# Editing a minibinder against a Pseudoalteromonas Imm26 family immunity protein

Target, an Imm26 family immunity protein from unclassified Pseudoalteromonas (possibly one domain of it): MKVVEGAIVSIPFESTYGVCKVLYVSKYFKNIALLKVFSEKLDKNQKHPIILKSDSFELIYTATKLIKNGTWPIIGTEPLSKLDREANKRIVGGDVWVADECMGGATDSELKSLPEMNVFNVIYLEGKVSKFPLKNGCHV

Starting binder, 92 residues: MDEEAKRLLEKAMEKFKKNMEELEKMMKEYGVKSLKELVKVADPEKINDQLNKVVKAQALVIKVKRLSKELEKEADKLFDQLSEISDILGGN

Predicted complex (target, then binder):
Amino acid sequence: MKVVEGAIVSIPFESTYGVCKVLYVSKYFKNIALLKVFSEKLDKNQKHPIILKSDSFELIYTATKLIKNGTWPIIGTEPLSKLDREANKRIVGGDVWVADECMGGATDSELKSLPEMNVFNVIYLEGKVSKFPLKNGCHV
Amino acid sequence: MDEEAKRLLEKAMEKFKKNMEELEKMMKEYGVKSLKELVKVADPEKINDQLNKVVKAQALVIKVKRLSKELEKEADKLFDQLSEISDILGGN
């Protein structure tokens, strides 16, 4: 299965699941994607909106294998916001990177305002997501 | 220009060597013969630390590849100029 930007991905854990949005798929950092990982998980047995809107999230780079093979199912698609499209700007080894492009050495302001590229093994990410608080369900 | 690419490549190769030394040490400590087995048994946080070191080395290699393409373009341009001169002097 092809991993595309805007995909809404479920990270299952027992009777719950985490939710993330694929923001960027790298060509040079092979098999790595940037995920917007929402800091809440959902109950499989309750109704929830297809797309989770939350200000509480983390930007995490991780391997695409579990998305590609369906272990982390794609449950929807959402267009990228302006902020989503800008989220792939980060620090790698003291340099500013935008997607797959190195822009040169970071300024002091950029070092303070931009995140470092934070790459997670998929098992480690599943563990992190499993510990997120459960969100209240939707009511009809 | 050429000196920058050589410096970055040497730095990337040094990081790769250090990465492999640490990974081989971990395989020995965990009693496994492959990285795939290591990922299954080792502390996930230690695996994450190694993954991020490899990614930083990959970033250096990407920069080297881009500088090498720029150098190749410069060389191609010079070769074309020399070819024009060679053709004229050769009587073409």

The site on the target included the aromatic side chains of Tyr28, Phe29 and Trp97, the acids Asp95, Asp100 and Glu101, and the stretch from Met117 to Tyr124. The starting binder lay across it on helix 3, from Pro44 to Arg66. All structures and binding changes here came from a computer model's assessment of each variant, not from measurement. Each trial was made on, and compared with, the best design so far, called the baseline.

## Helix 3 and its surroundings

Trial 1 suggested that, were the binder to take on V55I, predicted binding would be essentially unchanged. Valine and isoleucine at this helix 3 position both lay against target Phe29, Met117 and Val119, so the extra carbon apparently fitted without adding anything. The edit was not kept.

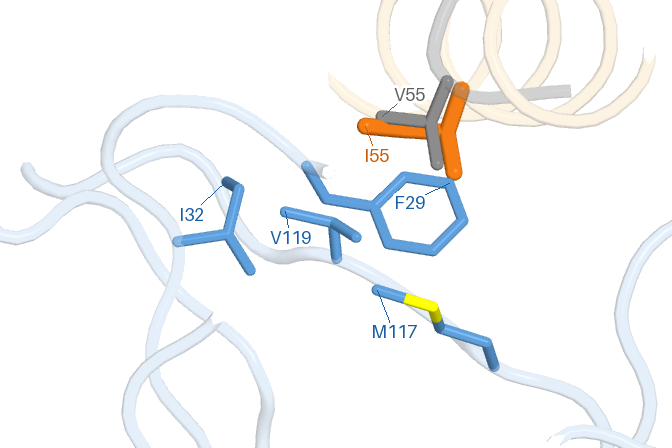
V55I with target Phe29, Met117 and Val119, showing the old side chain in gray, the new in orange and target residues in blue. These views use one predicted model apiece and draw its polar contacts as dashes; a bond that most other predictions lack is treated as absent in the text.

In terms of predicted binding, L51M in trial 2 was a step backward. Binder Leu51 had rested on target Val119, and with methionine the model could not place the binder reliably. Leucine's compact, branched shape may suit this spot better than a flexible chain.

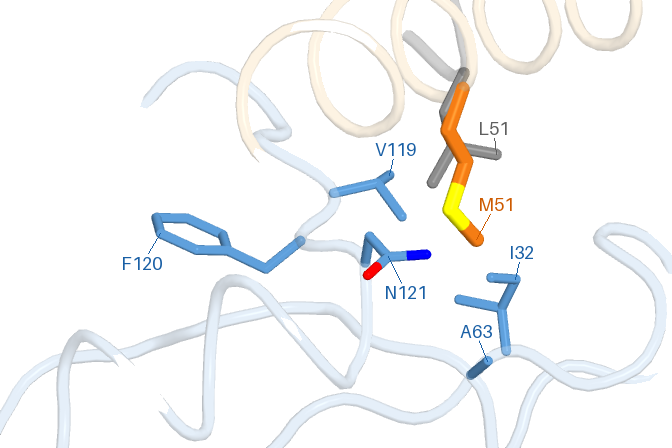
L51M with target Ile32, Val119 and Phe120.

For V39N in trial 3, the computed verdict was neutral. Val39, in binder helix 2, had only grazed target Asn121, whereas asparagine hydrogen-bonded to it. Such a peripheral bond may do little more than replace one to water. The baseline stayed.

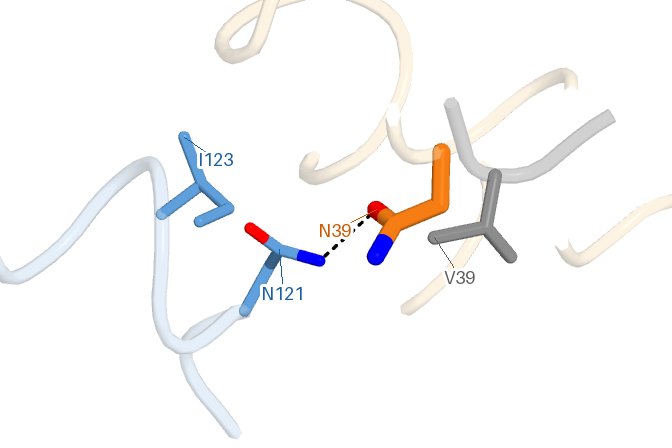
V39N with target Asn121 and Ile123.

With L51T, I62M and K63N in trial 4, the predicted interaction was undermined. The edits replaced the binder's leucine on target Val119, its isoleucine against target Tyr28, Phe29 and Trp97, and its lysine paired with target Asp95. No dependable pose emerged, and the loss could not be assigned to any one edit.

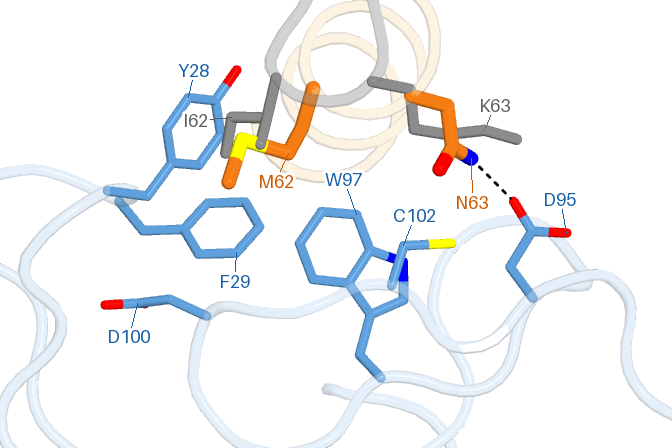
I62M and K63N with target Tyr28, Phe29, Asp95 and Trp97.

Were the binder to adopt N48D, N52Y and R66D, as in trial 5, the expected result would be weaker binding. Its two asparagines had hydrogen-bonded to the target backbone at Asn121 and Val119, and its Arg66 had formed a salt bridge with target Glu101. The variant's placement was uncertain, but lost hydrogen-bond donors and an acid facing acids were both plausible causes.

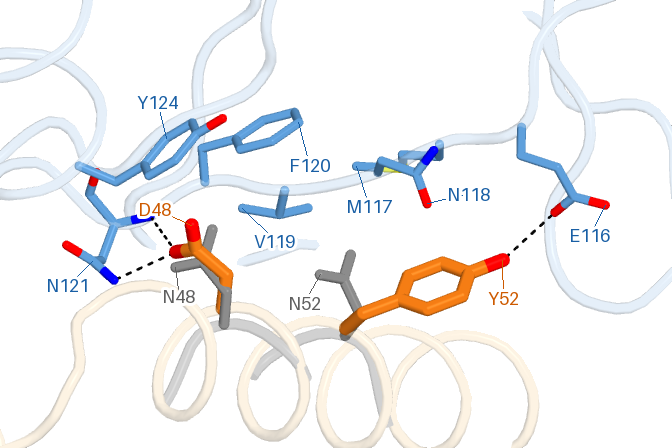
N48D and N52Y with target Val119, Phe120, Asn121 and Tyr124.

## The binder's C-terminal end

In predicted binding, G90L in trial 6 was a large improvement over the baseline. Gly90, in binder helix 4, had made no lasting contact. Leucine nestled against target Ile32, Thr62 and Ala63, and its backbone hydrogen-bonded to that of target Val122. The pose shifted, drawing binder Val55 and Gln58 off target Phe29 and letting binder Asn48 also bond to the backbone of target Val119. Burying a largely nonpolar patch probably gave the binder an anchor beyond helix 3. This variant became the baseline.

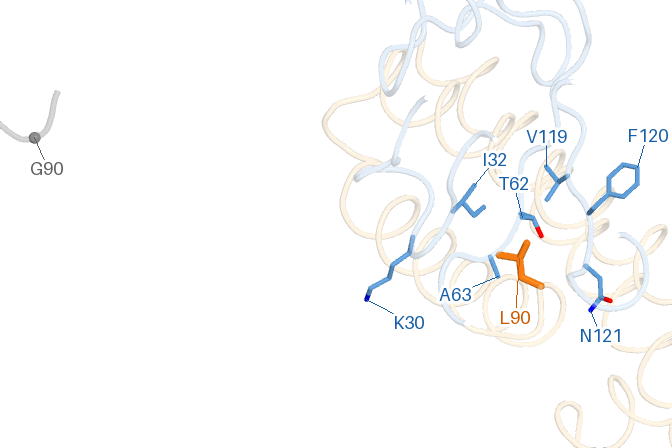
G90L with target Ile32, Thr62 and Ala63, the old binder laid onto the new pose.

The forecast for G91F in trial 7 was a setback. Gly91, in the binder's terminal loop, had brushed target Lys65, Asn121 and Val122. Phenylalanine leaned on target Ala63 and Lys65, but binder Leu90 lost target Thr62, and the salt bridge that binder Arg66 now made with target Asp95 broke. The ring may have crowded the neighbouring anchor.

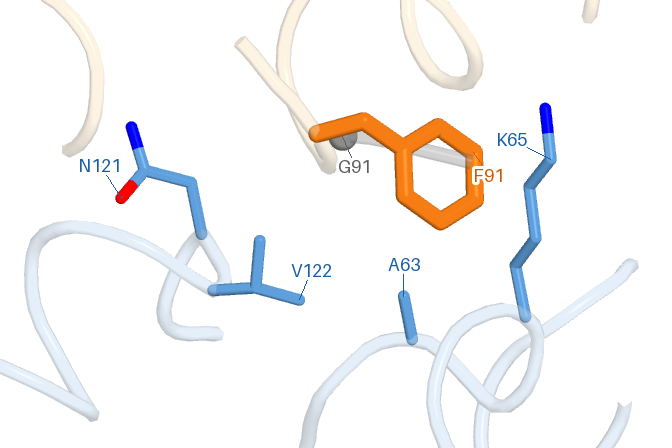
G91F with target Ala63, Lys65 and Val122.

Owing to L90T in trial 8, the modelled interaction was severely undermined, and no trustworthy pose remained. Threonine is shorter and more polar than leucine, and presumably could not fill the patch formed by target Ile32, Thr62 and Ala63.

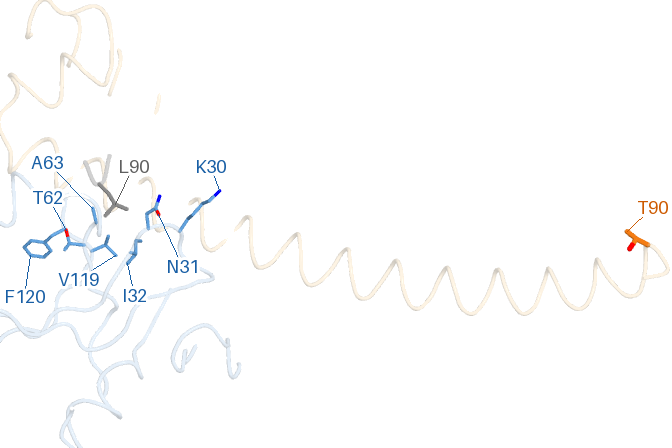
L90T with target Ile32, Thr62 and Ala63, the variant laid onto the earlier design's pose.

## Across helices 3 and 4

Giving the binder I62V, F79M and D87Q in trial 9 resulted in a predicted loss of binding. Val62 retained isoleucine's contacts with target Tyr28 and Trp97, while in helix 4 Met79 only skimmed Tyr28, on which phenylalanine had rested. Gln87 kept aspartate's hydrogen bond to target Asn31 and added one to the backbone of target Lys30, but binder Asn92 lost its bond to the Asn31 backbone. No single cause was isolated.

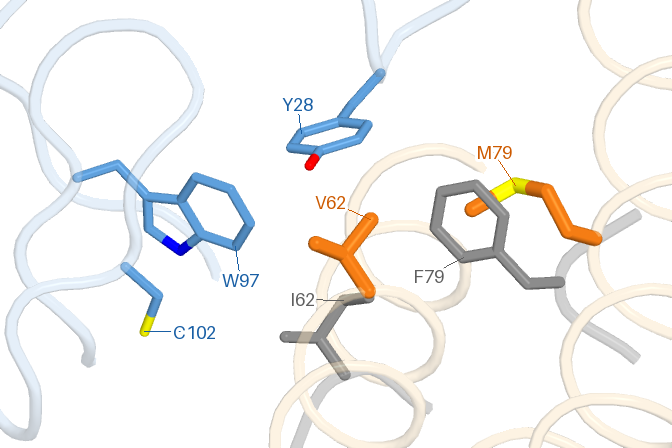
I62V and F79M with target Tyr28 and Trp97.

As for computed binding, N48D alone in trial 10 was a long step backward. Binder Asn48 had hydrogen-bonded to the backbone of target Val119 and Asn121. Aspartate kept only the Asn121 bond, still lying against target Phe120 and Tyr124, and the pose shifted. A carboxylate cannot donate hydrogen bonds as an amide does, and its charge was probably costly in this sheltered spot.

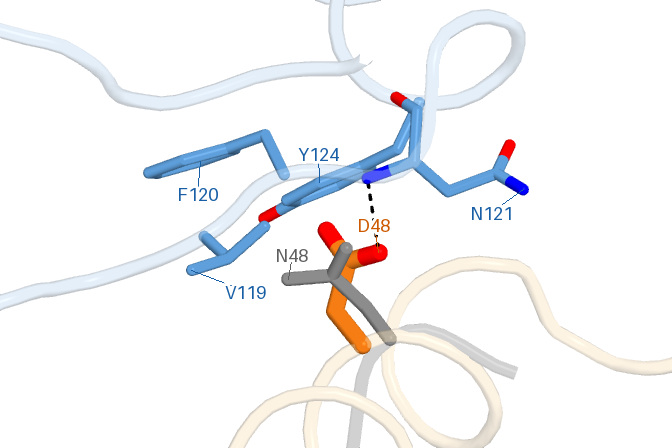
N48D with target Val119, Phe120, Asn121 and Tyr124.

The predicted outcome of K25E, P44Y and L90T in trial 11 was a major setback. Position 25, in binder helix 1, had no steady contact either way, and Tyr44 met target Ile123 and Tyr124 as proline had. Thr90 held none of leucine's contacts. Since L90T alone had been so damaging, it was probably enough to explain the result.

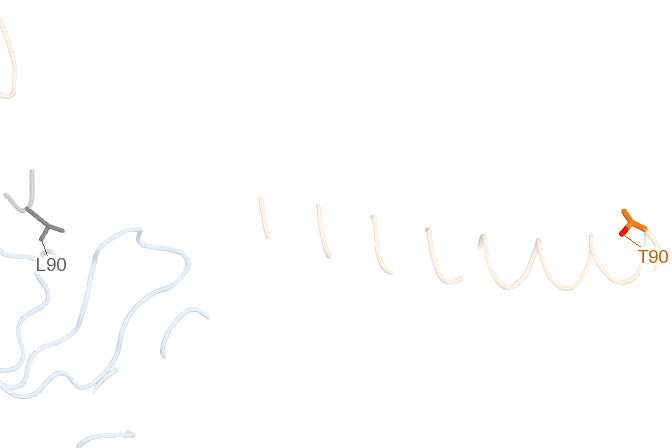
L90T, with the old binder laid onto the new pose and no target residue near enough to be drawn.

Under A59T, R66Q and D87N in trial 12, the computed interaction was greatly weakened. Binder Thr59 added target Trp97 to alanine's contact with target Val92. Gln66 exchanged arginine's salt bridge with target Asp95 for a hydrogen bond to the backbone of target Cys102, and Asn87 let go of target Asn31. Removing the two charges may have mattered, though their effects were not separated.

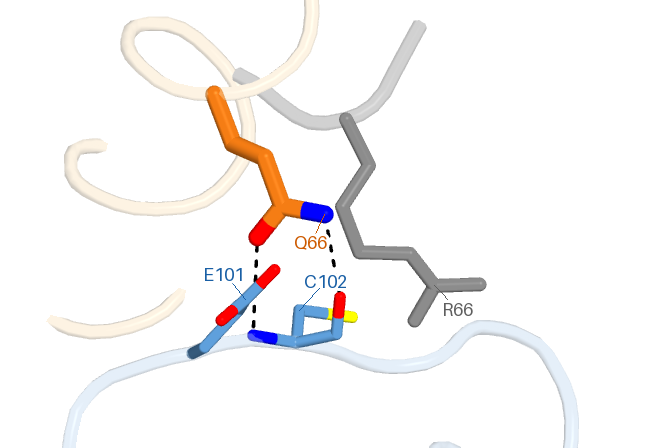
R66Q with target Glu101 and Cys102, the old binder laid onto the new pose.

Were the binder to carry trial 13's E45I, L51H and I62D, much weaker binding would be expected. Ile45 scarcely reached target Tyr124, which glutamate had touched. His51 kept target Val119 but lost leucine's contacts with Phe120 and Asn121. Asp62 hydrogen-bonded to target Tyr28, yet put a charge where isoleucine had lain against that ring and Trp97. Polar groups at these nonpolar contacts were a likely, but unisolated, cause.

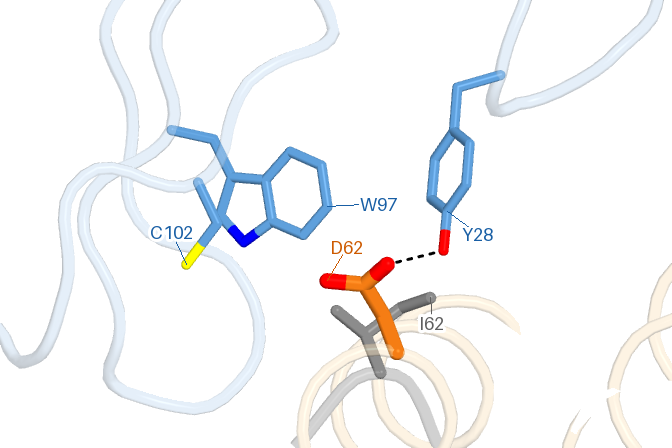
I62D with target Tyr28 and Trp97.

## Helix 4 and the target's Tyr28 to Asn31 loop

For predicted binding, D87A in trial 14 fell short of the baseline. Alanine could not reproduce binder Asp87's hydrogen bond to target Asn31, and binder Asn92 also lost its bond to that residue's backbone. Aspartate may have helped hold the binder's tail against this loop.

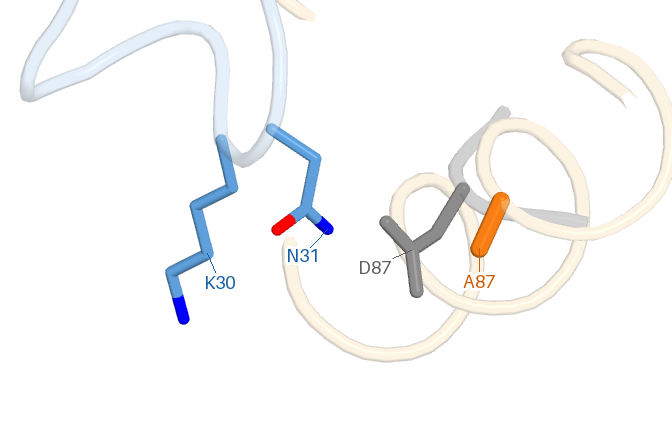
D87A with target Lys30 and Asn31.

The model's summary for F79M alone in trial 15 was a neutral change. Binder Met79 made only glancing contact with target Tyr28, so the closer contact of phenylalanine seemed dispensable. That pointed toward the other edits in trial 9 as the source of its loss. The baseline was unchanged.

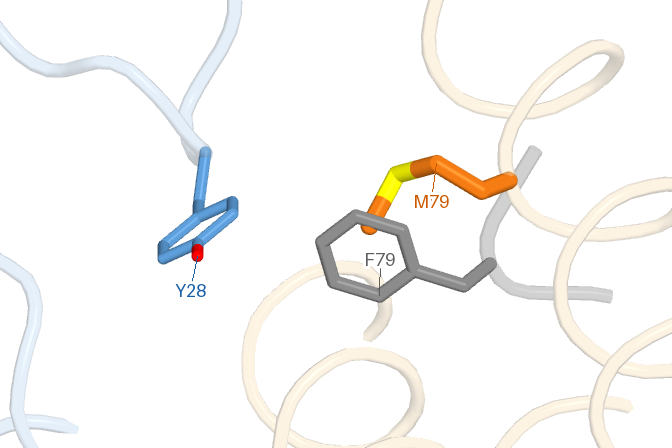
F79M with target Tyr28.

Because of D87Y in trial 16, the predicted interaction suffered. Tyrosine lay against target Asn31 without aspartate's hydrogen bond, and binder Asn92 came away from target Asn31 and Ala63. Glutamine had kept that bond in trial 9, and asparagine had lost it in trial 12, both in weaker designs, so aspartate's short reach and charge may both have counted.

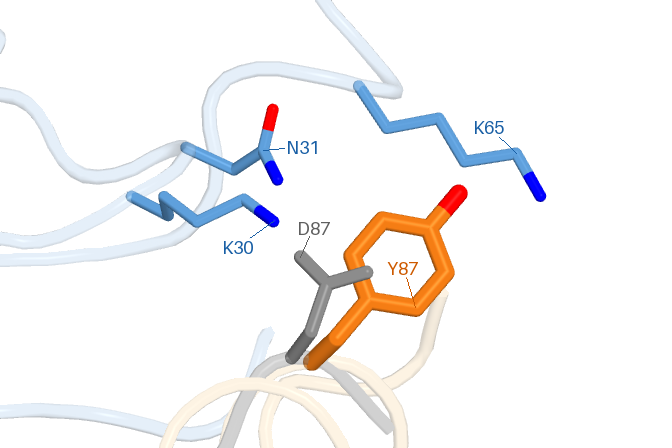
D87Y with target Lys30, Asn31 and Lys65.

When the binder took on R66K, F79M and S83T in trial 17, the result was an improvement in predicted binding. Arg66 had paired with target Asp95 and touched Cys102. Lysine instead paired with target Glu101, hydrogen-bonded to the backbone of Asp100 and lay along Tyr28. Binder Thr83 reached target Lys30, where serine had no steady contact, and Met79 again just skimmed Tyr28. Binder Val55 and Ala59 returned to target Phe29, although Asn48 lost its bond to target Val119. F79M had been neutral alone, so the gain probably involved one or both of the other edits. All three entered the baseline.

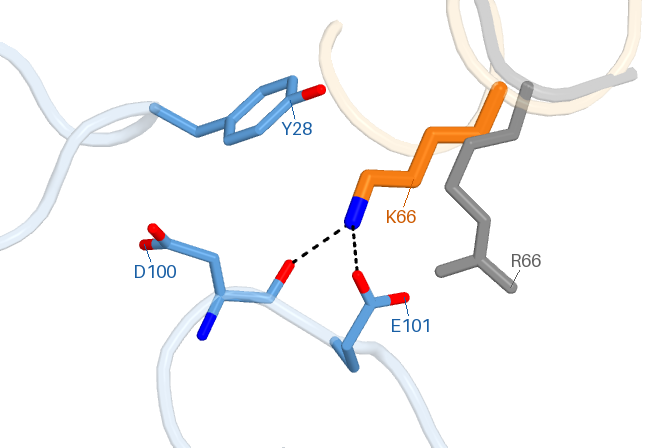
R66K with target Tyr28, Asp100 and Glu101, the old binder laid onto the new pose.

## The length of helix 3

In terms of expected binding, P44A, L51K and I62L in trial 18 fell far behind the baseline. Binder Pro44 had rested on target Tyr124, Leu51 on target Val119 and Phe120, and Ile62 on target Tyr28, Phe29 and Trp97. The variant could not be positioned with confidence. A charge at nonpolar position 51 was a plausible cause, but was not tested alone.

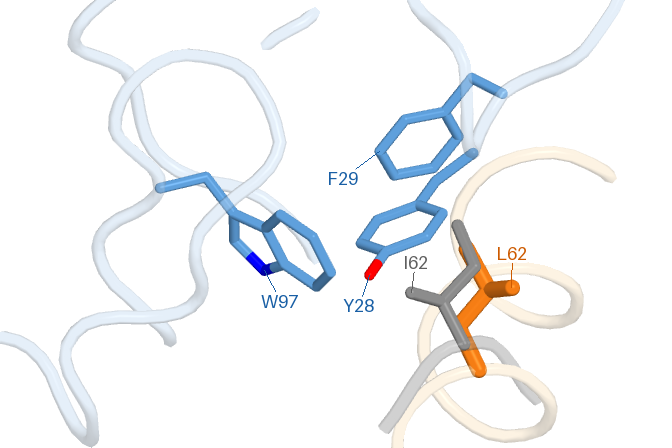
I62L with target Tyr28, Phe29 and Trp97.

The prediction for L51F, V55A and K66E in trial 19 was a severe setback. Binder Phe51 kept target Val119 but traded Phe120 for Ile32. Ala55 lost valine's hold on target Met117 and Val119 and hardly reached Phe29. Glu66 gave up lysine's contacts with target Tyr28, Asp100 and Glu101, perhaps through charge repulsion. Any of the three could have contributed.

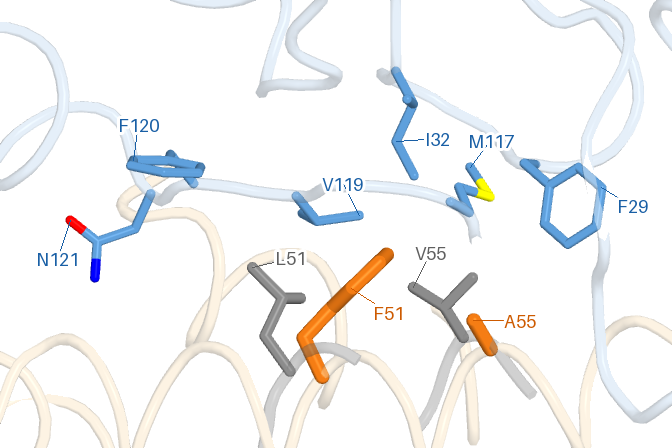
V55A and L51F with target Phe29, Ile32, Met117, Val119 and Phe120.

## The interface as a whole

The best design came from trial 17 and carried R66K, F79M, S83T and G90L. Its modelled interface was confident, and its predicted binding was far better than at the start.

Final binder: MDEEAKRLLEKAMEKFKKNMEELEKMMKEYGVKSLKELVKVADPEKINDQLNKVVKAQALVIKVKKLSKELEKEADKLMDQLTEISDILLGN

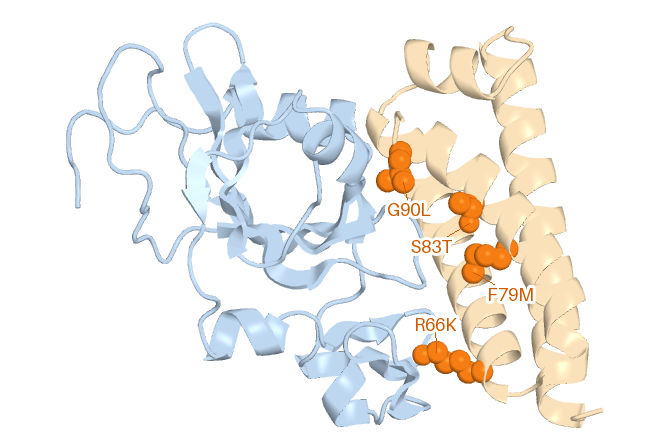
The final complex, with the target in pale blue, the binder in pale orange and side chains that differ from the start as orange spheres.

The predictions favored a nonpolar face on binder helix 3: leucine at 51 against target Val119 and Phe120, valine or isoleucine at 55 against Phe29 and Met117, and isoleucine at 62 among the target's aromatic rings. They also favored asparagine at binder position 48, bonding to the target backbone. Binder Asn52 and positive charges at 63 and 66, facing target Asp95 and Glu101, fitted the same picture, though they were only edited in combinations.

On helix 4, the clearest predicted preference was for leucine at 90, filling the patch at target Ile32, Thr62 and Ala63, followed by aspartate at 87 beside target Asn31. The predictions argued against an acid at 48, methionine at 51, glycine or threonine at 90 and a bulky ring at 91, and, less directly, against charges at 51 or 62 and an acid at 66.